# Fitting a helical minibinder to a Halomonas pilus chaperone

A binder at this site had to cover a patchwork: hydrophobic side chains on strands, proline-rich loops with exposed backbone, and a scattering of charges. Burying nonpolar surface generally pays, but polar groups stripped of water need new partners. The target was a pili assembly chaperone N-terminal domain-containing protein from Halomonas, and the binder was a 70-residue miniprotein.

Target sequence: MTFHWVKTAFLALGLSVLVTGQSQAAVTISGSRVIYPAEQQHVGIELSNSSGTPVLVQSWLDSGDATLQPGEEALPFVITPPVARVEAHAGQTLRLAYIGHNLPQDRESLFWLNVLEIPPKATSSEDLNTLQVALRTRIKVLFRPEGLQGSLSQAAEGLQWRWGSMTPGGQELIAENVSPYYVNLANLQVTWSGGSNSVEAAPVPPMGQQVFVVKNLQSSPSGANISGDWINDYGATTAIRYPL

Starting binder: SIPKEISKKLFESLLAFAKSYAKKYPEKKKILKKIFVEALKDVEKTNKKFYPDIGDVGLEDYLSKLDKII

The two are predicted to dock like this:
């Protein structure tokens, strides 16, 4: 009885320590996004290992499906090095190079950089799959052609919102973007006289639209507003409000 | 062993990238081959430092497979 109680107390204490330790990756990316000017042959991306132990990192791009395994799609970019050892308290520069020629030149294209930290204590292939969720950092990469019209602030301010279709998951909300820039949003809410609902944010593509599902909303109330933040090239947020 | 399974996953992901790139960007094969050869060698070097008792990770077999792809 006492042995089992002590074992349970140690497991609870160990779980608390593991949960606390697992909330922080040792490897960080300098900046919250990468801007790739289309005229550049490459851009540098700085990684930093803040821990006291070396880590192994794997880096790759995806076009929007975070469930794809590394190598399942070929994008017009190469990352060098794709696998690296980052020493304790040291940095690693990734080189991202555009090797294609077919991306649109009248608007931005959006990709994601993945950086997976593989710690020295990984003990199985199953642990590696679980670690992709916990130790995988994923940031946006914006391929930006030269000479695009307007600015990011004008693109964000110019979004037009309307109610969409009702679905089993909730009321659809549609943002239209006539600009050549992706509009990156955060902290979205729809608000009306009867209440408010949070909306899961997603980027609004250039010269296109984004559909949002407002969970637990089964109506399209009149007099509603959209509030949230738009995110600039440096990851800074600016509050914004839209009429519906 | 677990370290060898980690090495195998990294090598296989690099070969999957090489296969996809060779198919989609055949005009870039020369530079891509150089990049992937160095990446495979770096995996061996890094894993031997990271797991000192790992032993042979099969680098020559993966280099041979890469040569057939690119």
């Amino acid at each position: 009885m006492t042995f089992h109680w002590v074992k349970t107390a140690f497991l609870a204490l160990g779980l608390s320590v593991l949960v606390t330790g697992q909330s922080q990756a040792a490897v960080t990316i300098s900046g919250s996004r990468v801007i790739y000017p289309a005229e550049q042959q490459h851009v540098g991306i700085e990684l930093s290992n803040s821990s006291g132990t070396p880590v192994l990192v794997q880096s790759w791009l995806d076009s929007g499906d975070a469930t794809l395994q590394p190598g399942e799609e070929a994008l017009p970019f190469v990352i060098t090095p794709p696998v690296a050892r980052v020493e304790a308290h040291a940095g690693q520069t990734l080189r991202l190079a555009y090797i294609g020629h077919n991306l649109p030149q009248d608007r931005e294209s959006l990709f994601w950089l993945n950086v997976l930290e593989i710690p020295p204590k990984a003990t199985s292939s199953e642990d590696l799959n679980t670690l992709q969720v916990a130790l995988r950092t994923r940031i946006k990469v914006l391929f930006r052609p030269e000479g695009l019209q307007g600015s990011l602030s004008q693109a964000a301010e110019g979004l037009q919102w309307r109610w969409g279709s009702m679905t089993p998951g909730g009321q659809e909300l549609i943002a239209e973007n006539v600009s050549p820039y992706y509009v990156n949003l955060a902290n979205l809410q729809v608000t009306w006289s009867g209440g408010s609902n949070s909306v899961e944010a997603a980027p609004v593509p250039p010269m296109g639209q984004q559909v949002f599902v407002v969970k637990n909303l089964q109506s399209s109330p009149s007099g509603a507003n959209i509030s949230g933040d738009w995110i600039n090239d440096y990851g800074a947020t600016t509050a914004i409000r839209y009429p519906l | 062993s677990i370290p060898k399974e980690i090495s195998k996953k990294l090598f296989e992901s690099l070969l999957a990238f090489a296969k996809s790139y060779a198919k989609k960007y055949p005009e870039k094969k020369k530079i891509l081959k150089k990049i992937f050869v160095e990446a495979l060698k770096d995996v061996e070097k890094t894993n031997k430092k990271f797991y000192p008792d790992i032993g042979d990770v099969g680098l020559e077999d993966y280099l041979s497979k890469l040569d057939k792809i690119i």

Each round tested an edit against the parent sequence, the best design up to that point. All structures and binding effects here were computed, not measured, and the predictions may be mistaken.

## Round 1: I2F

When it came to I2F, predicted binding stayed about where it was. In the binder's first helix, I2 had rested against target T123 and S124. Phenylalanine also reached target A122 and L128, but the wider coverage brought no clear benefit, and isoleucine stayed.

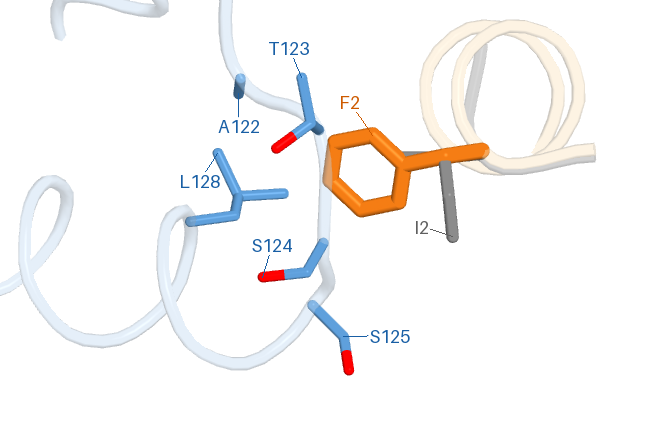
The I2F edit, with the old side chain in gray, the new one in orange, and target A122, T123, S124, S125 and L128 in blue. Each close-up shows one of several predicted models, with close polar atoms joined by dashes; the description keeps to bonds found in a majority of the models.

## Round 2: I2D

Edited by I2D, the binder was predicted to bind less strongly. Where isoleucine had met target T123 and S124, aspartate could not be placed reliably. Since isoleucine and phenylalanine fared alike, this spot may prefer nonpolar bulk to a small, charged group. The edit was dropped.

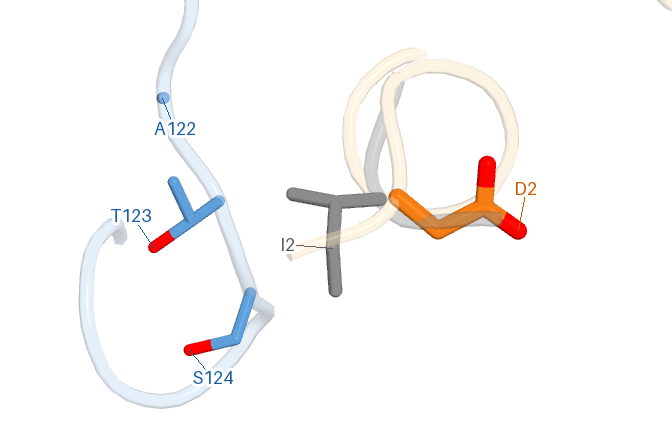
I2D beside target A122, T123 and S124.

## Round 3: F17Q

Due to F17Q, the modelled interaction was reinforced. In the first helix, F17 had lain against target W60, P70 and G71. Glutamine kept P70 and G71 but gave up W60, while binder A16 lost touch with target G71. A polar side chain might be tolerable beside this loop's backbone, but the contacts did not explain the gain. F17Q entered the parent sequence.

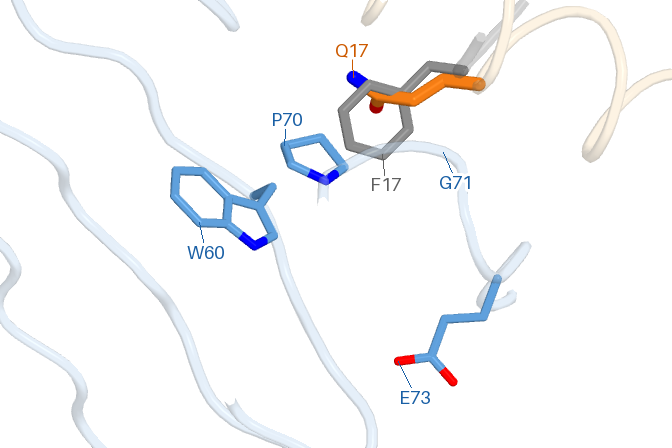
F17Q with target W60, P70, G71 and E73.

## Round 4: N47L

With N47L, the binder was expected to bind far more tightly. This second-helix position only grazed target L56, before and after, and the one addition lay elsewhere, between binder Y25 and target A74. That hardly accounted for so large an effect. Leucine favors helices more than asparagine does and is easier to bury, so it may have steadied the binder itself. The edit was carried forward.

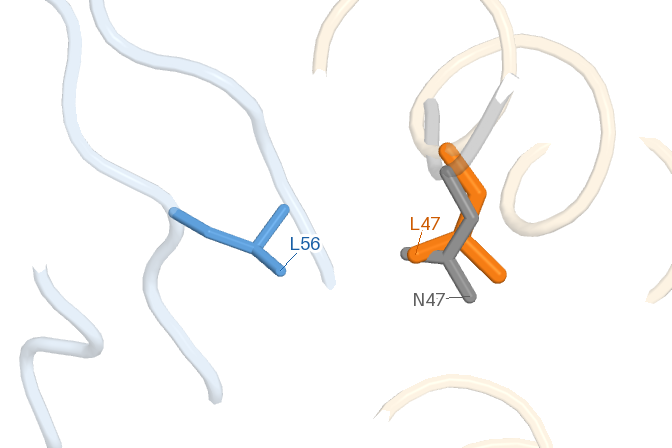
N47L near target L56.

## Round 5: Y21L

The Y21L variant was predicted to bind more avidly than the parent sequence. From the first helix, tyrosine had touched target A74, L75, F77, V78 and I99, hydrogen bonding to the backbone of L75 and F77. Leucine kept only A74. Meanwhile, binder L32 gained target I99, and binder Y25 lost target A74 and L75. Perhaps the rigid ring had fitted awkwardly despite its many neighbors. Y21L was kept.

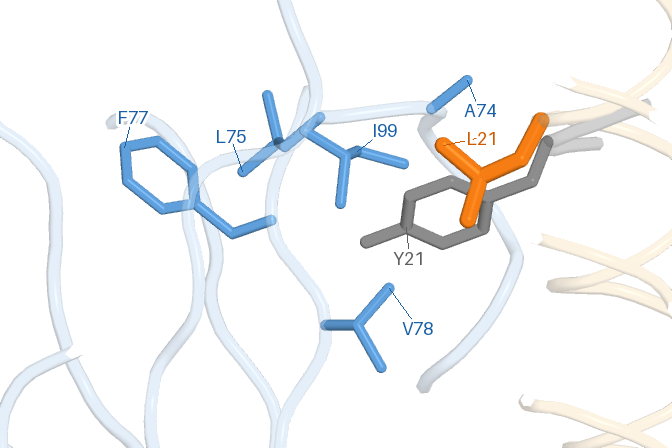
Y21L among target A74, L75, F77, V78 and I99.

## Round 6: V43L

For V43L, the predicted outcome was a gain of affinity. Both side chains sat against target V83 from the second helix, so no new partner explained it. Leucine reaches farther and suits a helix better than beta-branched valine, and either property could have helped. V43L joined the parent sequence.

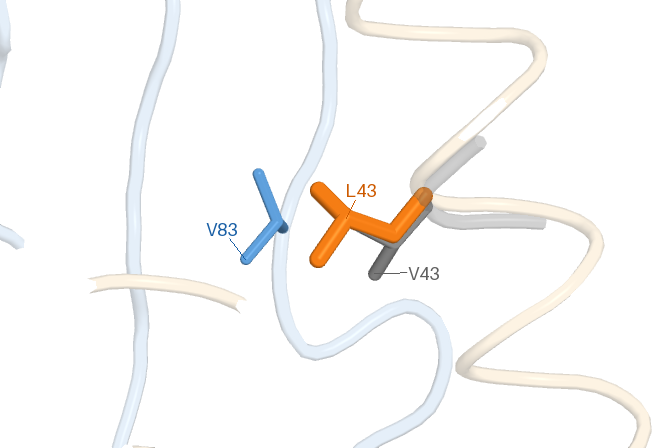
V43L next to target V83.

## Round 7: Y51I

As for Y51I, computed binding was essentially unmoved. In a binder loop, Y51 had only brushed target I118, P119 and P120, and isoleucine made no lasting contact. Binder I2 and I6 lost target A122 and I118 respectively, while binder K49 no longer sat close to the like charge of target R85. These changes may have offset one another. The edit was not kept.

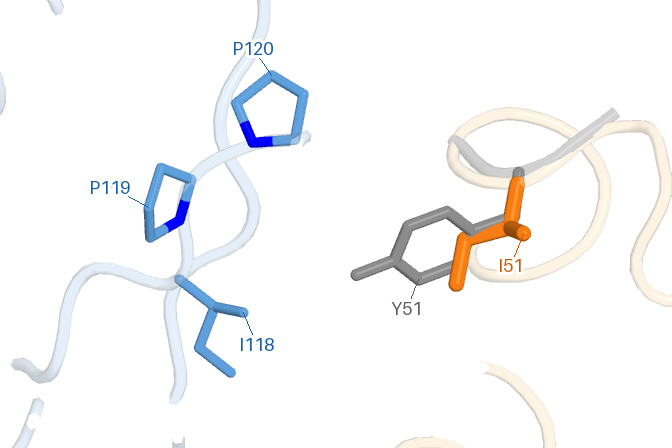
Y51I with target I118, P119 and P120.

## Round 8: Y25E

Once edited by Y25E, the binder was predicted to bind about as strongly. This loop position traded contact with target L75 and P76 for contact with I99 and a hydrogen bond to H101. Binder L21 also reached target I99, but binder K24 lost its hydrogen bond to the backbone of target A74, and binder I35 left target V78. The exchange looked roughly even, and tyrosine remained.

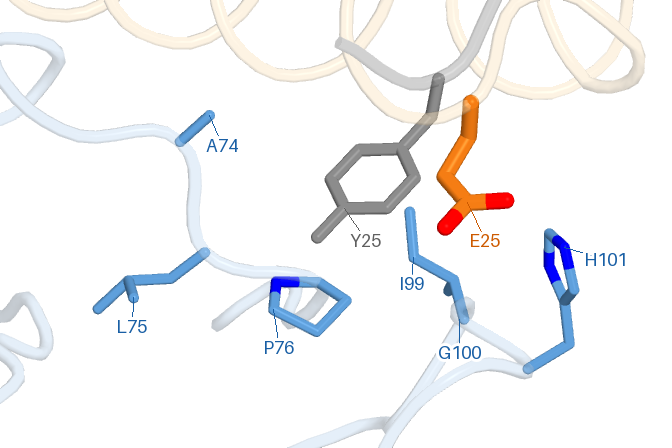
Y25E alongside target A74, L75, P76, I99, G100 and H101.

## Round 9: F50V

F50V left the predicted strength of the interaction undisturbed. At the end of the second helix, F50 had spread across target P54, V55, L56, R85 and P120, whereas valine reached only R85. Binder K49 lost both its salt bridge to target E87 and its unfavorable closeness to R85. The contacts did not explain why shedding so much packing cost so little. Phenylalanine was retained.

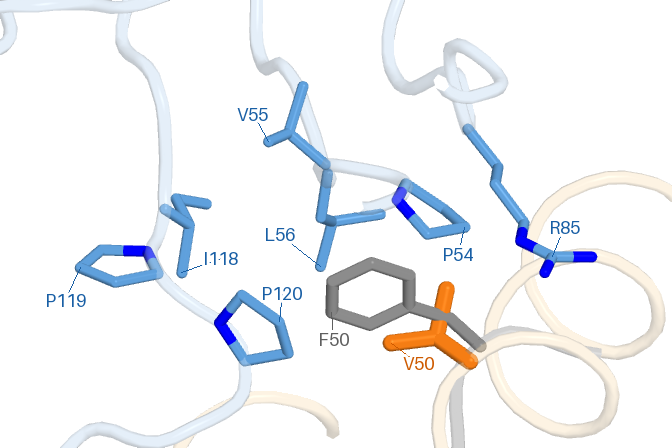
F50V with target P54, V55, L56, R85 and P120.

## Round 10: D42M

With D42M, the binder was expected to hold on about as tightly. In the second helix, aspartate had skimmed target P81 and V83, and methionine found no stable partner on the target. A hydrophobic side chain presumably offered little without a surface to settle against. The parent sequence was unchanged.

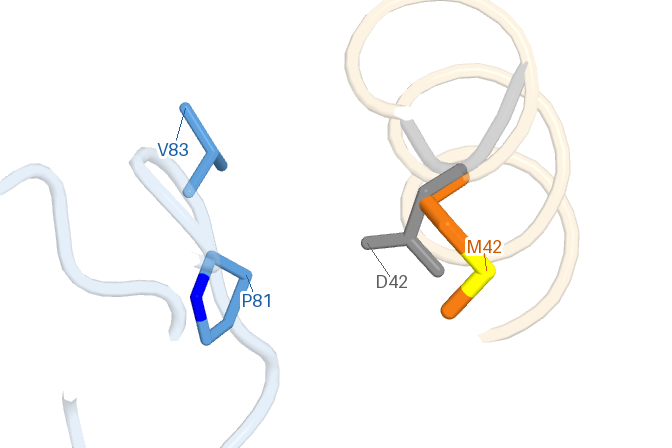
D42M near target P81 and V83.

## Round 11: Q17F

The Q17F variant was predicted to bind about as well as the parent sequence. Restoring phenylalanine recovered target W60, along with the contact between binder A16 and target G71. Glutamine's advantage from round 3 did not reappear, suggesting that it depended on the surrounding sequence or was not robust. Glutamine stayed.

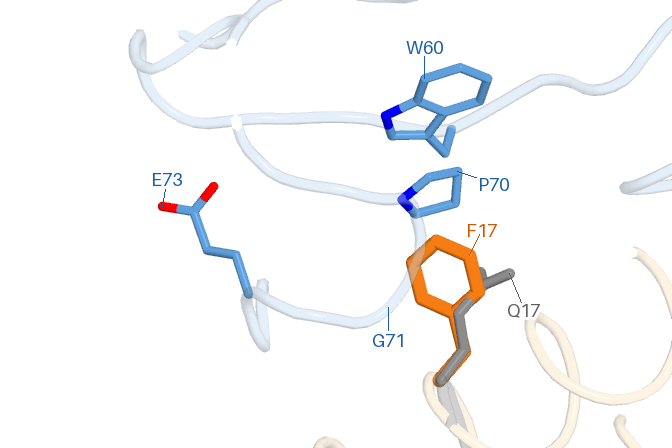
Q17F beside target W60, P70, G71 and E73.

## Round 12: K28L

The prediction for K28L was no real change in affinity. From a binder loop, lysine had hydrogen bonded to target H101 and the backbone of I99. Leucine leaned on I99 instead, and binder K49 lost its salt bridge to target E87. Nonpolar contact may have made up for the polar losses. The edit was set aside.

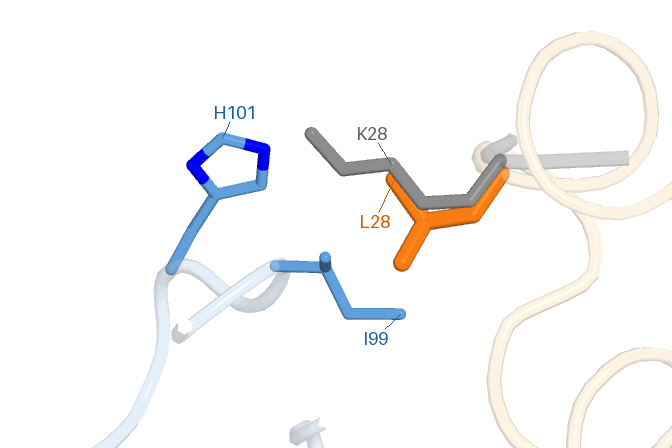
K28L with target I99 and H101.

## Round 13: Y51F

In the case of Y51F, predicted binding held level. Removing the hydroxyl swapped faint contact with target I118, P119 and P120 for faint contact with L56. Together with Y51I, this suggested that the position contributed little to the interface. Tyrosine kept its place.

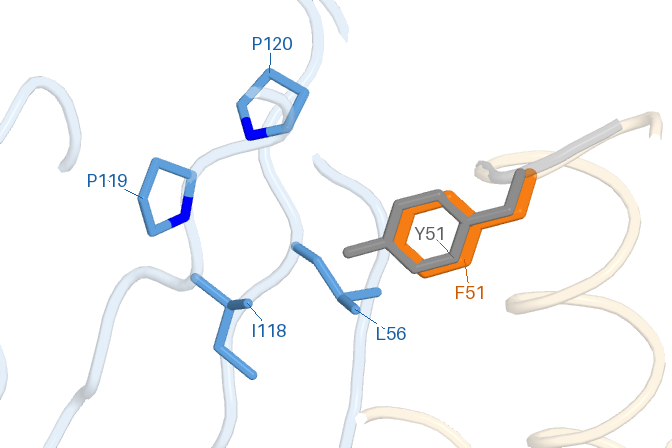
Y51F near target L56, I118, P119 and P120.

## Round 14: L21K

Given the L21K edit, the binder was modelled as binding about as strongly as before. Where leucine had touched target A74, lysine met V78 and hydrogen bonded to the backbone of L75 and F77, as tyrosine once had. Binder K49 lost its pairings with target R85 and E87. The cost of partly burying a charge may have cancelled the new bonds. Leucine stayed.

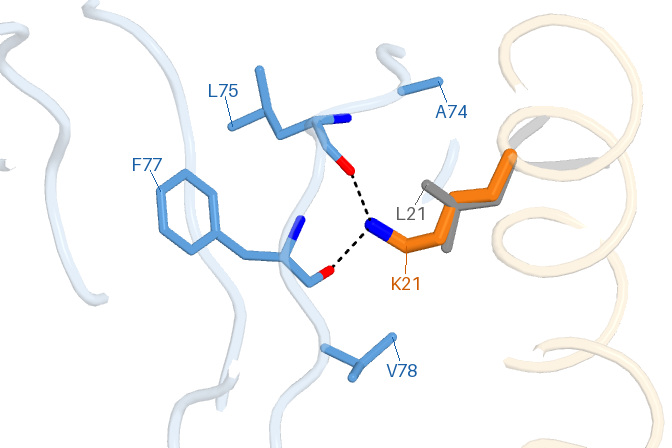
L21K among target A74, L75, F77 and V78.

## Round 15: L21I

Under L21I, the computed interaction was neither reinforced nor undermined. Isoleucine replaced leucine's contact with target A74 by glancing touches on A74, L75, F77 and I99, and binder K24 lost its hydrogen bond to the A74 backbone. Leucine, lysine and isoleucine thus fared alike, hinting that removing the ring had mattered more than any particular contact. The edit was not adopted.

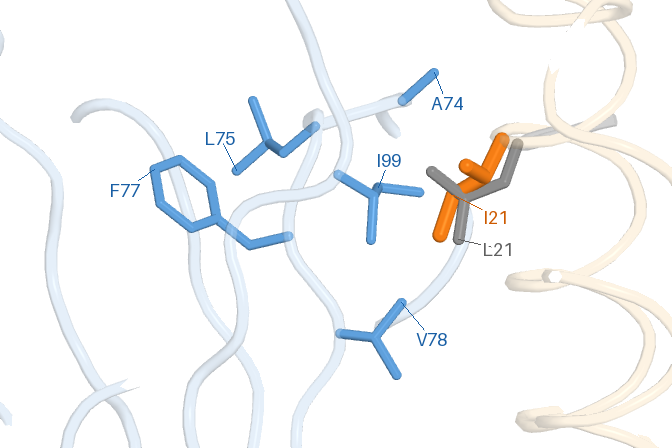
L21I with target A74, L75, F77, V78 and I99.

## What this target wants from a binder

The best design carried F17Q+Y21L+V43L+N47L. It ranked far above the start in predicted binding, and its interface was modelled with confidence.

Final binder: SIPKEISKKLFESLLAQAKSLAKKYPEKKKILKKIFVEALKDLEKTLKKFYPDIGDVGLEDYLSKLDKII

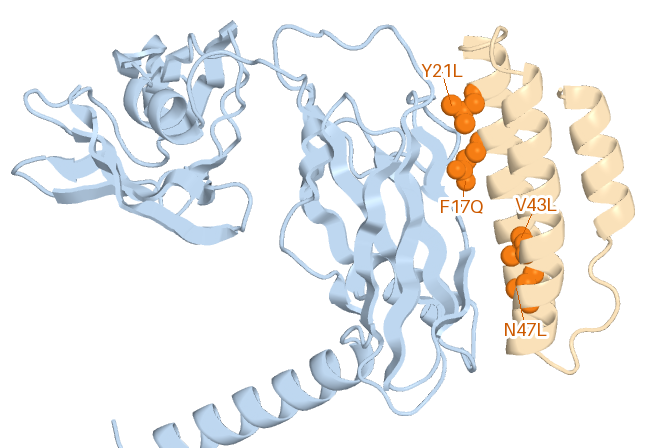
The final complex, with the target in pale blue, the binder in pale orange, and the side chains changed by F17Q+Y21L+V43L+N47L as orange spheres.

Nonpolar side chains carried much of the modelled interface. Binder I6, L10 and L14 together covered target L128, I118, V83 and P82, while binder L32, I35, A39 and L43 met target I99, V78, P82 and V83 respectively. Binder S13 hydrogen bonded to target Q58, and binder S20, K24 and K28 bonded to target loop backbone. Most of these positions were never varied, so their importance was inferred from structure alone.

The predictions favored leucine at binder positions 43 and especially 47, a non-aromatic side chain over tyrosine at 21, and a hydrophobic one at 2, where aspartate was the thing to avoid. Glutamine at 17 was favored in only one of the two backgrounds tested. Binder positions 25, 28, 42, 50 and 51 tolerated the alternatives tried without benefiting. Above all, the predictions gave no reason to chase extra contacts for their own sake: the largest gain came from a helix-friendly residue that scarcely reached the target.